Client: What is the target, and where on it does the binder sit?

Consultant: It is dTDP-4-dehydrorhamnose 3,5-epimerase from a Marinimicrobia bacterium, an enzyme of rhamnose biosynthesis. The site is an exposed strand edge, together with the neighbouring sheet face and loops.

Client: Here is the target sequence: MELKQIDGGIHIDERGTVSFVNDFQFDQVKRFYTVRNHRSPFIRAWHGHKKEGKYVTVVNGSAIIGAIKIENWDNPSENKDISKFVLSSTKPSILSIPSGYANGMMTLEKDTIIMVFSTSSLEESLKDDIRFDSKQWDIWEIKEK

And here is the starting design, a 77-residue minibinder: DDEEIYDFDATEFEKLANEARKAAQEGDKEKARELVEEIYEELAKQAEEKGLGEAYQDLLSTILSFQLYDVLYFLDQ

Modelled complex:
Amino acid sequence: MELKQIDGGIHIDERGTVSFVNDFQFDQVKRFYTVRNHRSPFIRAWHGHKKEGKYVTVVNGSAIIGAIKIENWDNPSENKDISKFVLSSTKPSILSIPSGYANGMMTLEKDTIIMVFSTSSLEESLKDDIRFDSKQWDIWEIKEK
Amino acid sequence: DDEEIYDFDATEFEKLANEARKAAQEGDKEKARELVEEIYEELAKQAEEKGLGEAYQDLLSTILSFQLYDVLYFLDQ
């Protein structure tokens, strides 16, 4: 697993829509969860995982997802190279976040639904959740043009 | 209060998904369809246990495409 965003598409017919990402198959997914926000913006950051990998998608709305490889868990300020991705239900994609990363999420629309497929069970994930302040790596400003 | 998080167990889903992919690879359209229906029923059951109702079933349909794209494509042929 490597950090990357894989683009997909939408198939539309009389029964509705099917969002897909056909260049990708999940590996060892043990659980998945949804996060729905009722207001925007809403920030969930930062969650570090030494063993847990995640596949992240937005099934409704849009979000910014941040990811940073943690090279020193005891001194997080040494980790400075942050990857930033924009995910939207109008252009389906999956973001793969390997183990050894911290992730953060900011929803951009009210009622955004983020879906996460995890390589850890809930029990394993609860033991592998290293939290850093959302301002530790403050990528959450939206620049106007 | 500002967000809701719902956690689904993927263990039975992964088992059924592997069986559905195998059925599709073998050209067994009827079995692949039955297994996709079982997957949907399992996910809908978990959603109902959480009180999520029918609106969440459309969301669960979207989820199926990410694990089962080749199966859904095969069934649509």

Consultant: The structures and outcomes that follow are all computed, and none is measured. In the starting model, the binder's first strand pairs with the target's backbone from K30 to H38, while its third helix lies across the sheet.

Client: What happens with E4→Q and Y6→L?

Consultant: That variant is a large predicted loss, with no reliable placement on the target. Both residues sit in the pairing strand: binder E4 makes backbone hydrogen bonds with target R36 and also touches and hydrogen-bonds to H38, while binder Y6 pairs with target T34. The pair cannot show which edit matters.

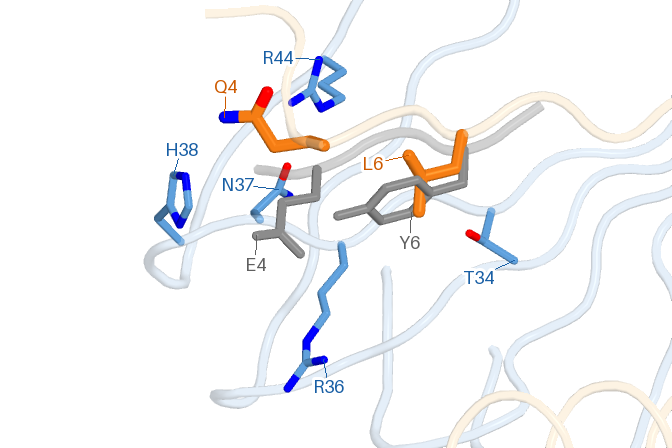
E4→Q and Y6→L near target T34, R36 and H38, with old side chains gray, new ones orange and target residues blue. Each close-up shows one of several predicted models, with close polar atoms joined by dashes; the description keeps to bonds found in a majority of the models.

Client: How about D7→Q, I63→M and D76→T?

Consultant: Again the predicted loss is large, and the binding position becomes uncertain. Binder D7 forms a salt bridge with target R31, which neutral glutamine cannot do. Binder I63, in the third helix, rests on target F32, M115 and F117, while D76 has no consistent contact. The first two edits are plausible causes, but neither is isolated.

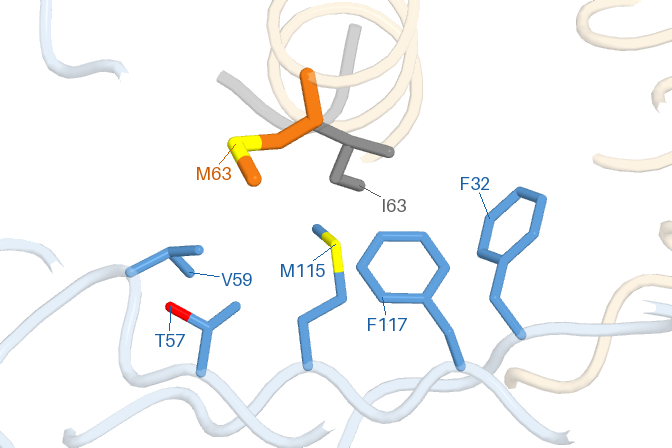
I63→M with target F32, M115 and F117.

Client: And E3→D with T62→R?

Consultant: A predicted loss, with no dependable bound structure. Binder E3 lies on target V35 and F42 and forms a salt bridge with R44; binder T62 touches target V59. Aspartate shortens the reach of one, and arginine brings bulk and charge to the other's nonpolar neighbour. Either could be responsible.

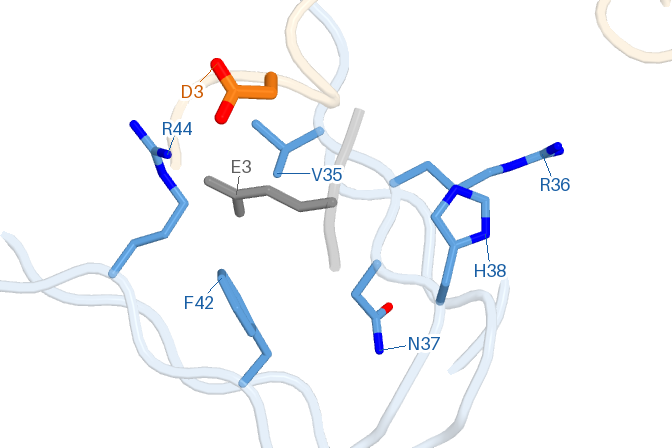
E3→D near target V35, F42 and R44, overlaid on the earlier design's pose.

Client: What does E3→I do?

Consultant: It gives a predicted gain and becomes the running best. Isoleucine gives up the salt bridge to target R44 but stays against V35 and F42, so nonpolar packing seems to matter more here than charge. Its branched side chain also suits a strand. The gain comes despite binder E14 nearing the like-charged target D27, and binder I5 and S65 losing contacts with target V35 and S19.

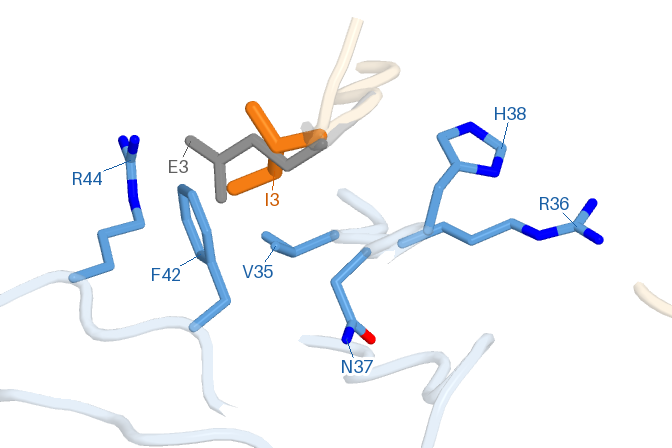
E3→I with target V35, F42 and R44.

Client: What about R21→I?

Consultant: The prediction is essentially unchanged, so the edit is not kept. Binder R21, in the first helix, touches target Q25, whereas isoleucine finds no lasting partner. Elsewhere, binder S65 regains its hydrogen bond to target S19, and binder I5 and I63 lose some packing. The arginine's contact appears dispensable.

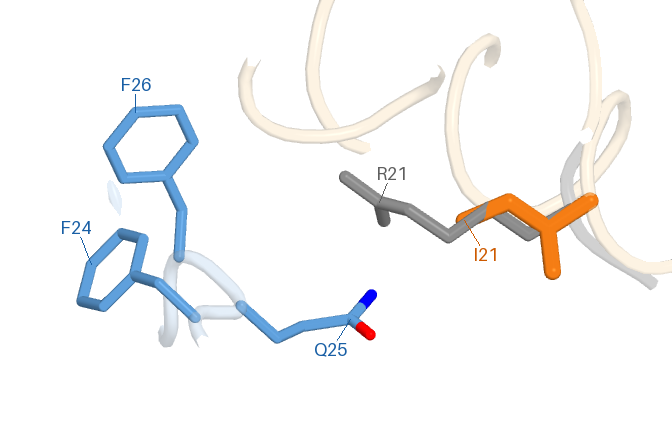
R21→I beside target F24, Q25 and F26.

Client: Next, F8→I and D76→Y?

Consultant: Together they bring a large predicted loss and no convincing complex. Binder F8 both pairs with the backbone of target F32 and lies against its ring, while D76, in the last helix, only grazes target R15. Losing the aromatic contact is a reasonable suspect, though the new tyrosine could contribute.

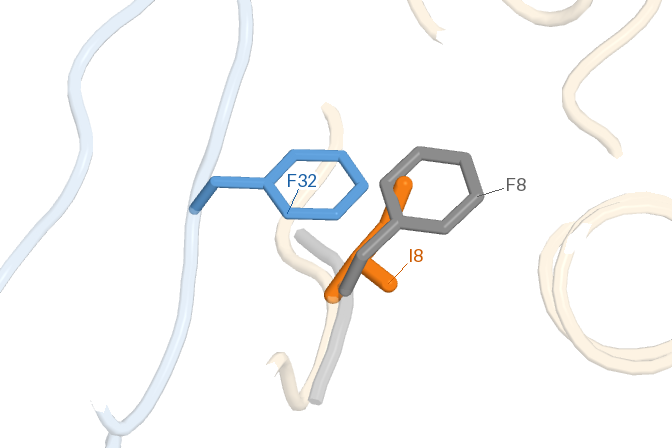
F8→I beside target F32.

Client: And F8→Q alone?

Consultant: This too is a large predicted loss, with the binder's position unresolved. Glutamine could still make the backbone bonds to target F32, but it puts a polar amide where ring meets ring. That suggests the side chain matters as well as the strand pairing.

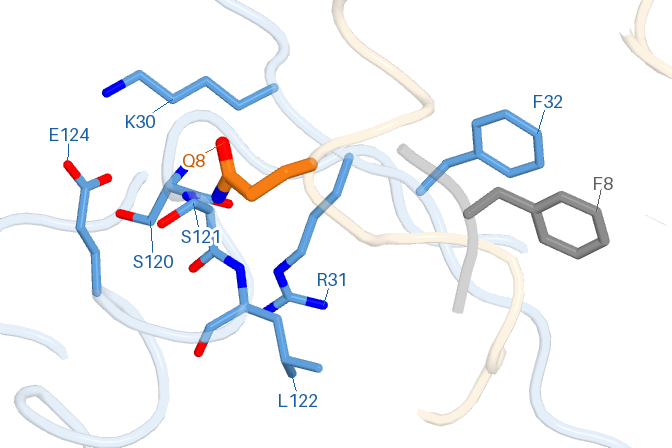
F8→Q near target K30, R31 and F32, overlaid on the earlier design's pose.

Client: How does E4→K fare?

Consultant: The predicted loss is large, and no trustworthy arrangement emerges. Binder E4 hydrogen-bonds to target H38 and pairs with R36. Lysine reverses the charge beside that arginine and cannot accept a side-chain hydrogen bond, so an acid probably suits this spot better.

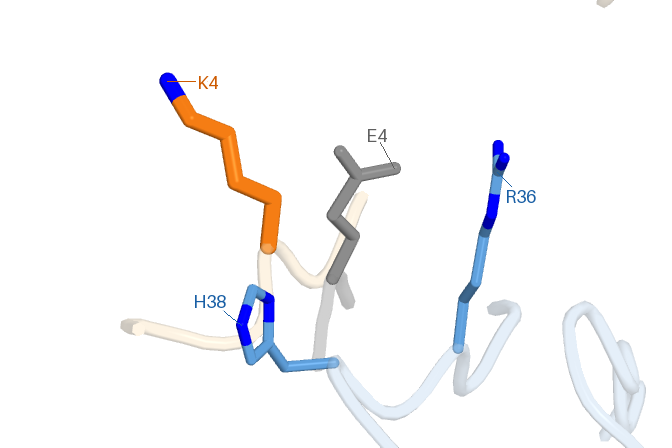
E4→K with target R36 and H38.

Client: What comes of S65→Y?

Consultant: A predicted gain, and it joins the running best. Binder S65, in the third helix, only brushes target V18, S19 and F20. The tyrosine makes no consistent contact in this model, and binder I5 loses its packing on target Y33. The contacts do not explain the improvement.

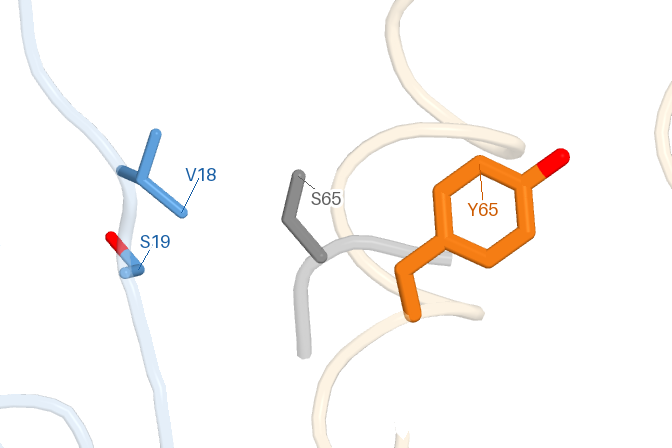
S65→Y near target V18 and S19.

Client: What about F8→M with T11→E?

Consultant: They produce a large predicted loss, without a well-defined binding mode. Binder T11, in the loop after the strand, rests on target K30, and its edit may play a part. Still, isoleucine, glutamine and methionine at position 8 all appear in losing variants, consistent with target F32 favoring an aromatic partner.

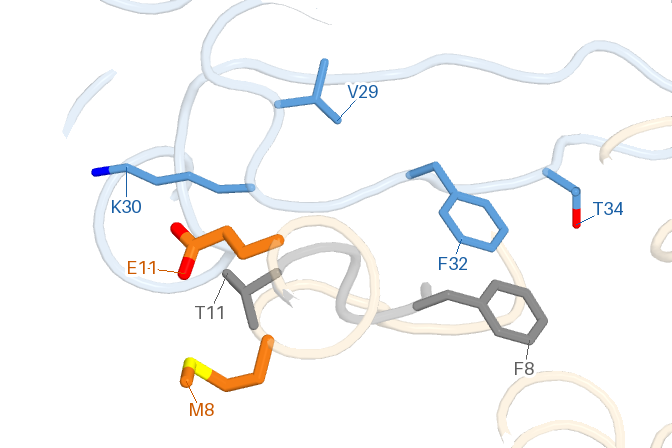
F8→M and T11→E near target K30 and F32, overlaid on the earlier design's pose.

Client: And E4→K combined with F66→E?

Consultant: Another large predicted loss, with no secure placement. Binder F66 nestles among target S19, F20, V21, T57 and I94, a largely nonpolar pocket where a charge should be costly. But E4→K gives a large loss by itself, so this variant says little about position 66.

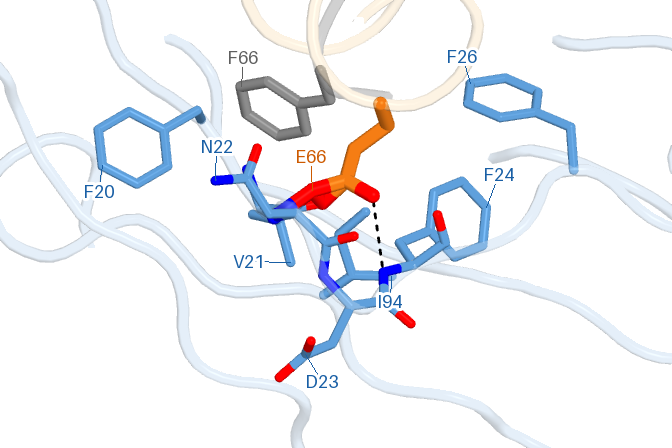
F66→E among target F20, V21 and I94.

Client: What is the effect of I63→S?

Consultant: That edit alone causes a large predicted loss and leaves the pose in doubt. In the running best, binder I63 lies against target M115. Small, polar serine would probably leave a gap on this hydrophobic face, and it supports a helix poorly.

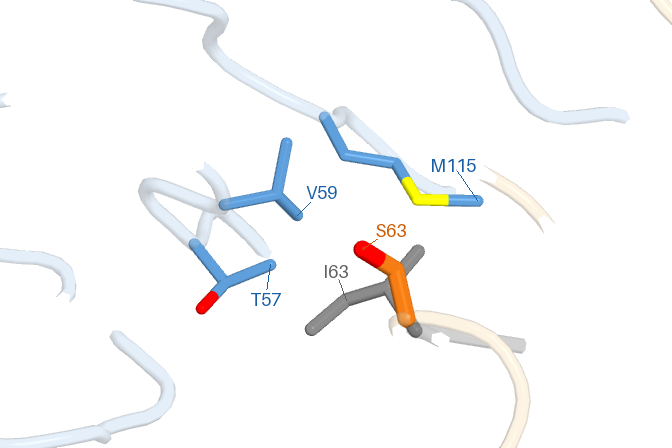
I63→S with target T57, V59 and M115.

Client: How about Y6→F?

Consultant: It is a large predicted loss, and the binder has no clear seat. Binder Y6 pairs with target T34 through the backbone, which phenylalanine could do equally well, so the contacts offer no explanation. Only the hydroxyl is removed, suggesting it has some role, perhaps within the binder.

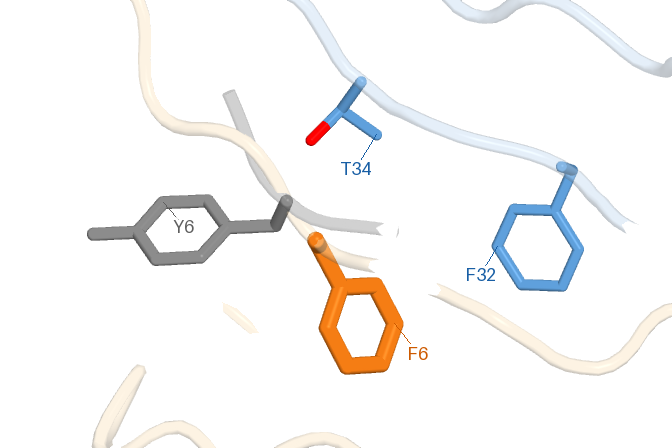
Y6→F near target F32 and T34, overlaid on the earlier design's pose.

Client: What do D2→Y, E4→Y and L64→Y give?

Consultant: The trio gives a large predicted loss and no credible docked structure. Binder D2 forms a salt bridge with target R39, touches F42 and pairs with the backbone of H38, the residue binder E4 also holds. Binder L64 has no regular contact. Stripping both acids from this basic stretch may be the cause, but the edits cannot be separated.

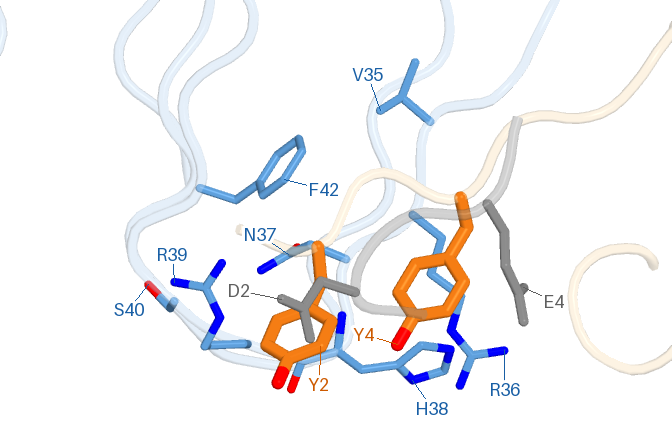
D2→Y and E4→Y near target R36, H38 and R39, overlaid on the earlier design's pose.

Client: And D1→S, E54→D and Q67→P?

Consultant: These yield a predicted gain, and all enter the running best. Binder position 1 skims target H38 before and after, and position 54 stays without a stable contact. In the loop after the third helix, proline keeps glutamine's packing on target F24 and F26, but loses the Q25 contact and a hydrogen bond to F26. Binder T11 now pairs with target K30, and binder E14 and A17 reach target D27 and F26. Proline may stiffen the turn, though no single edit can take the credit.

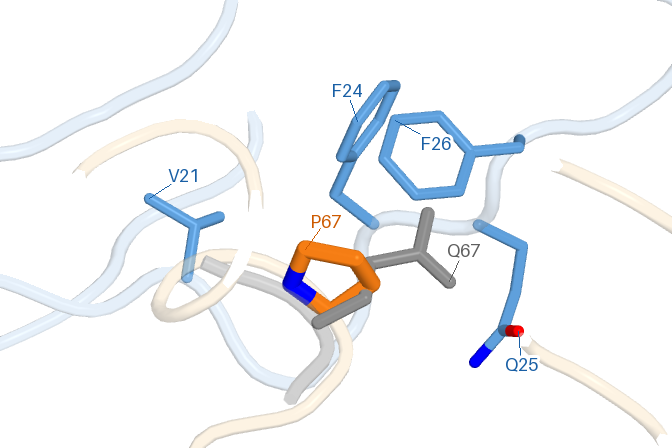
Q67→P with target F24, Q25 and F26.

Client: What about D9→F, R21→H and F66→R?

Consultant: The result is a large predicted loss, with no settled pose. Binder D9 only grazes target K30 and R31, and binder R21 hydrogen-bonds to target Q25. Binder F66 fills its pocket and makes backbone bonds with target V21 and N22. Burying arginine there seems the likeliest problem, although the other edits cloud that reading.

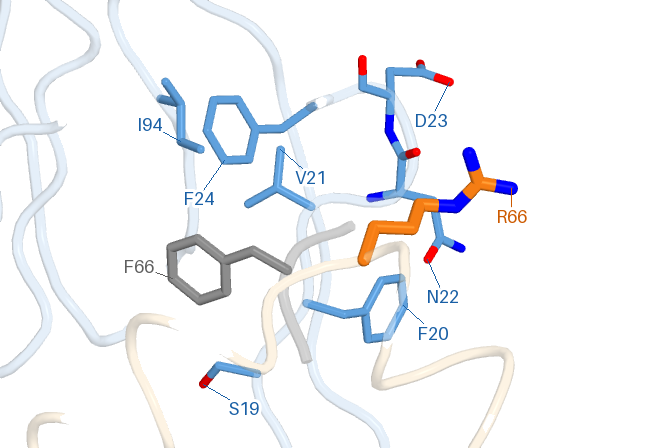
F66→R among target F20, V21 and I94, overlaid on the earlier design's pose.

Client: How do D7→E and L59→I fare?

Consultant: A predicted gain follows, and both are kept. Binder E7 retains the salt bridge to target R31 and the packing on Y33 and L122. Binder I59, like the leucine, sits on target V59 and I113. The fit may be subtly better, but unchanged partners reveal neither why nor which edit helps.

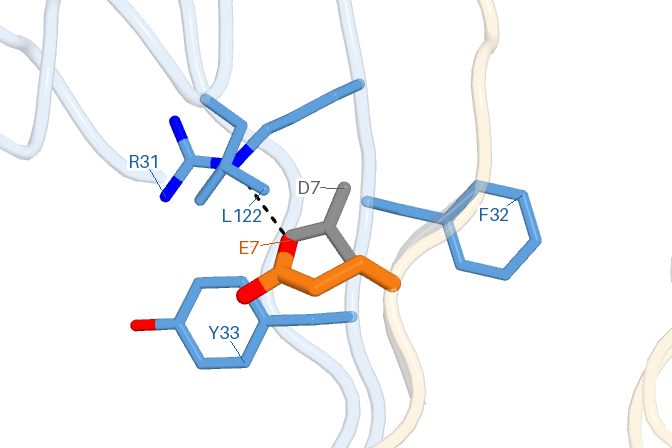
D7→E with target R31, Y33 and L122.

Client: Which design is best overall?

Consultant: That last variant, a large predicted gain over the start with a confidently modelled interface. It carries D1→S, E3→I, D7→E, E54→D, L59→I, S65→Y and Q67→P, and here binder Y65 does rest on target V18.

Its sequence is: SDIEIYEFDATEFEKLANEARKAAQEGDKEKARELVEEIYEELAKQAEEKGLGDAYQDILSTILYFPLYDVLYFLDQ

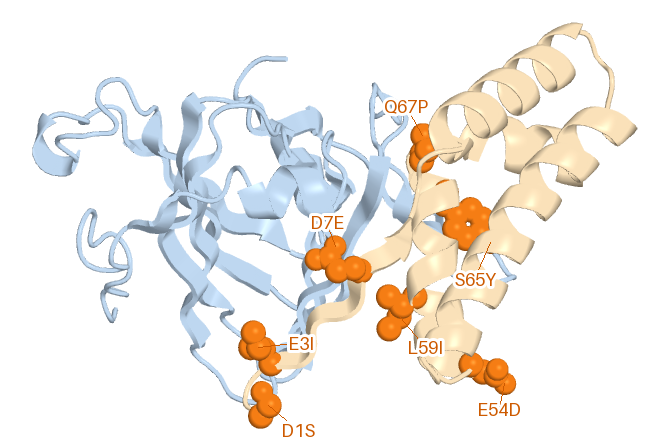
The whole final complex, with the target pale blue, the binder pale orange and side chains that differ from the start as orange spheres.

Client: So what does this target want from a binder?

Consultant: The predictions favor a strand paired along target K30 to H38. On the binder, that strand does best with glutamate at 4 beside target H38, isoleucine at 3 against target F42, tyrosine at 6, and phenylalanine at 8 on target F32. Acids at binder positions 2 and 7 meet target R39 and R31, though their value is not isolated.

They also favor a nonpolar helix face on the sheet, with binder I59 on target V59 and I113, binder I63 on target M115, and binder F66 by target F20, V21 and I94. Tyrosine is preferred to serine at binder position 65, and proline is accommodated at 67.

The edits to avoid, by these predictions, are lysine at binder position 4, removal of the hydroxyl at 6, and polar replacements at 8 or 63. Charge at 66 also looks unfavorable, though it appears only alongside other edits.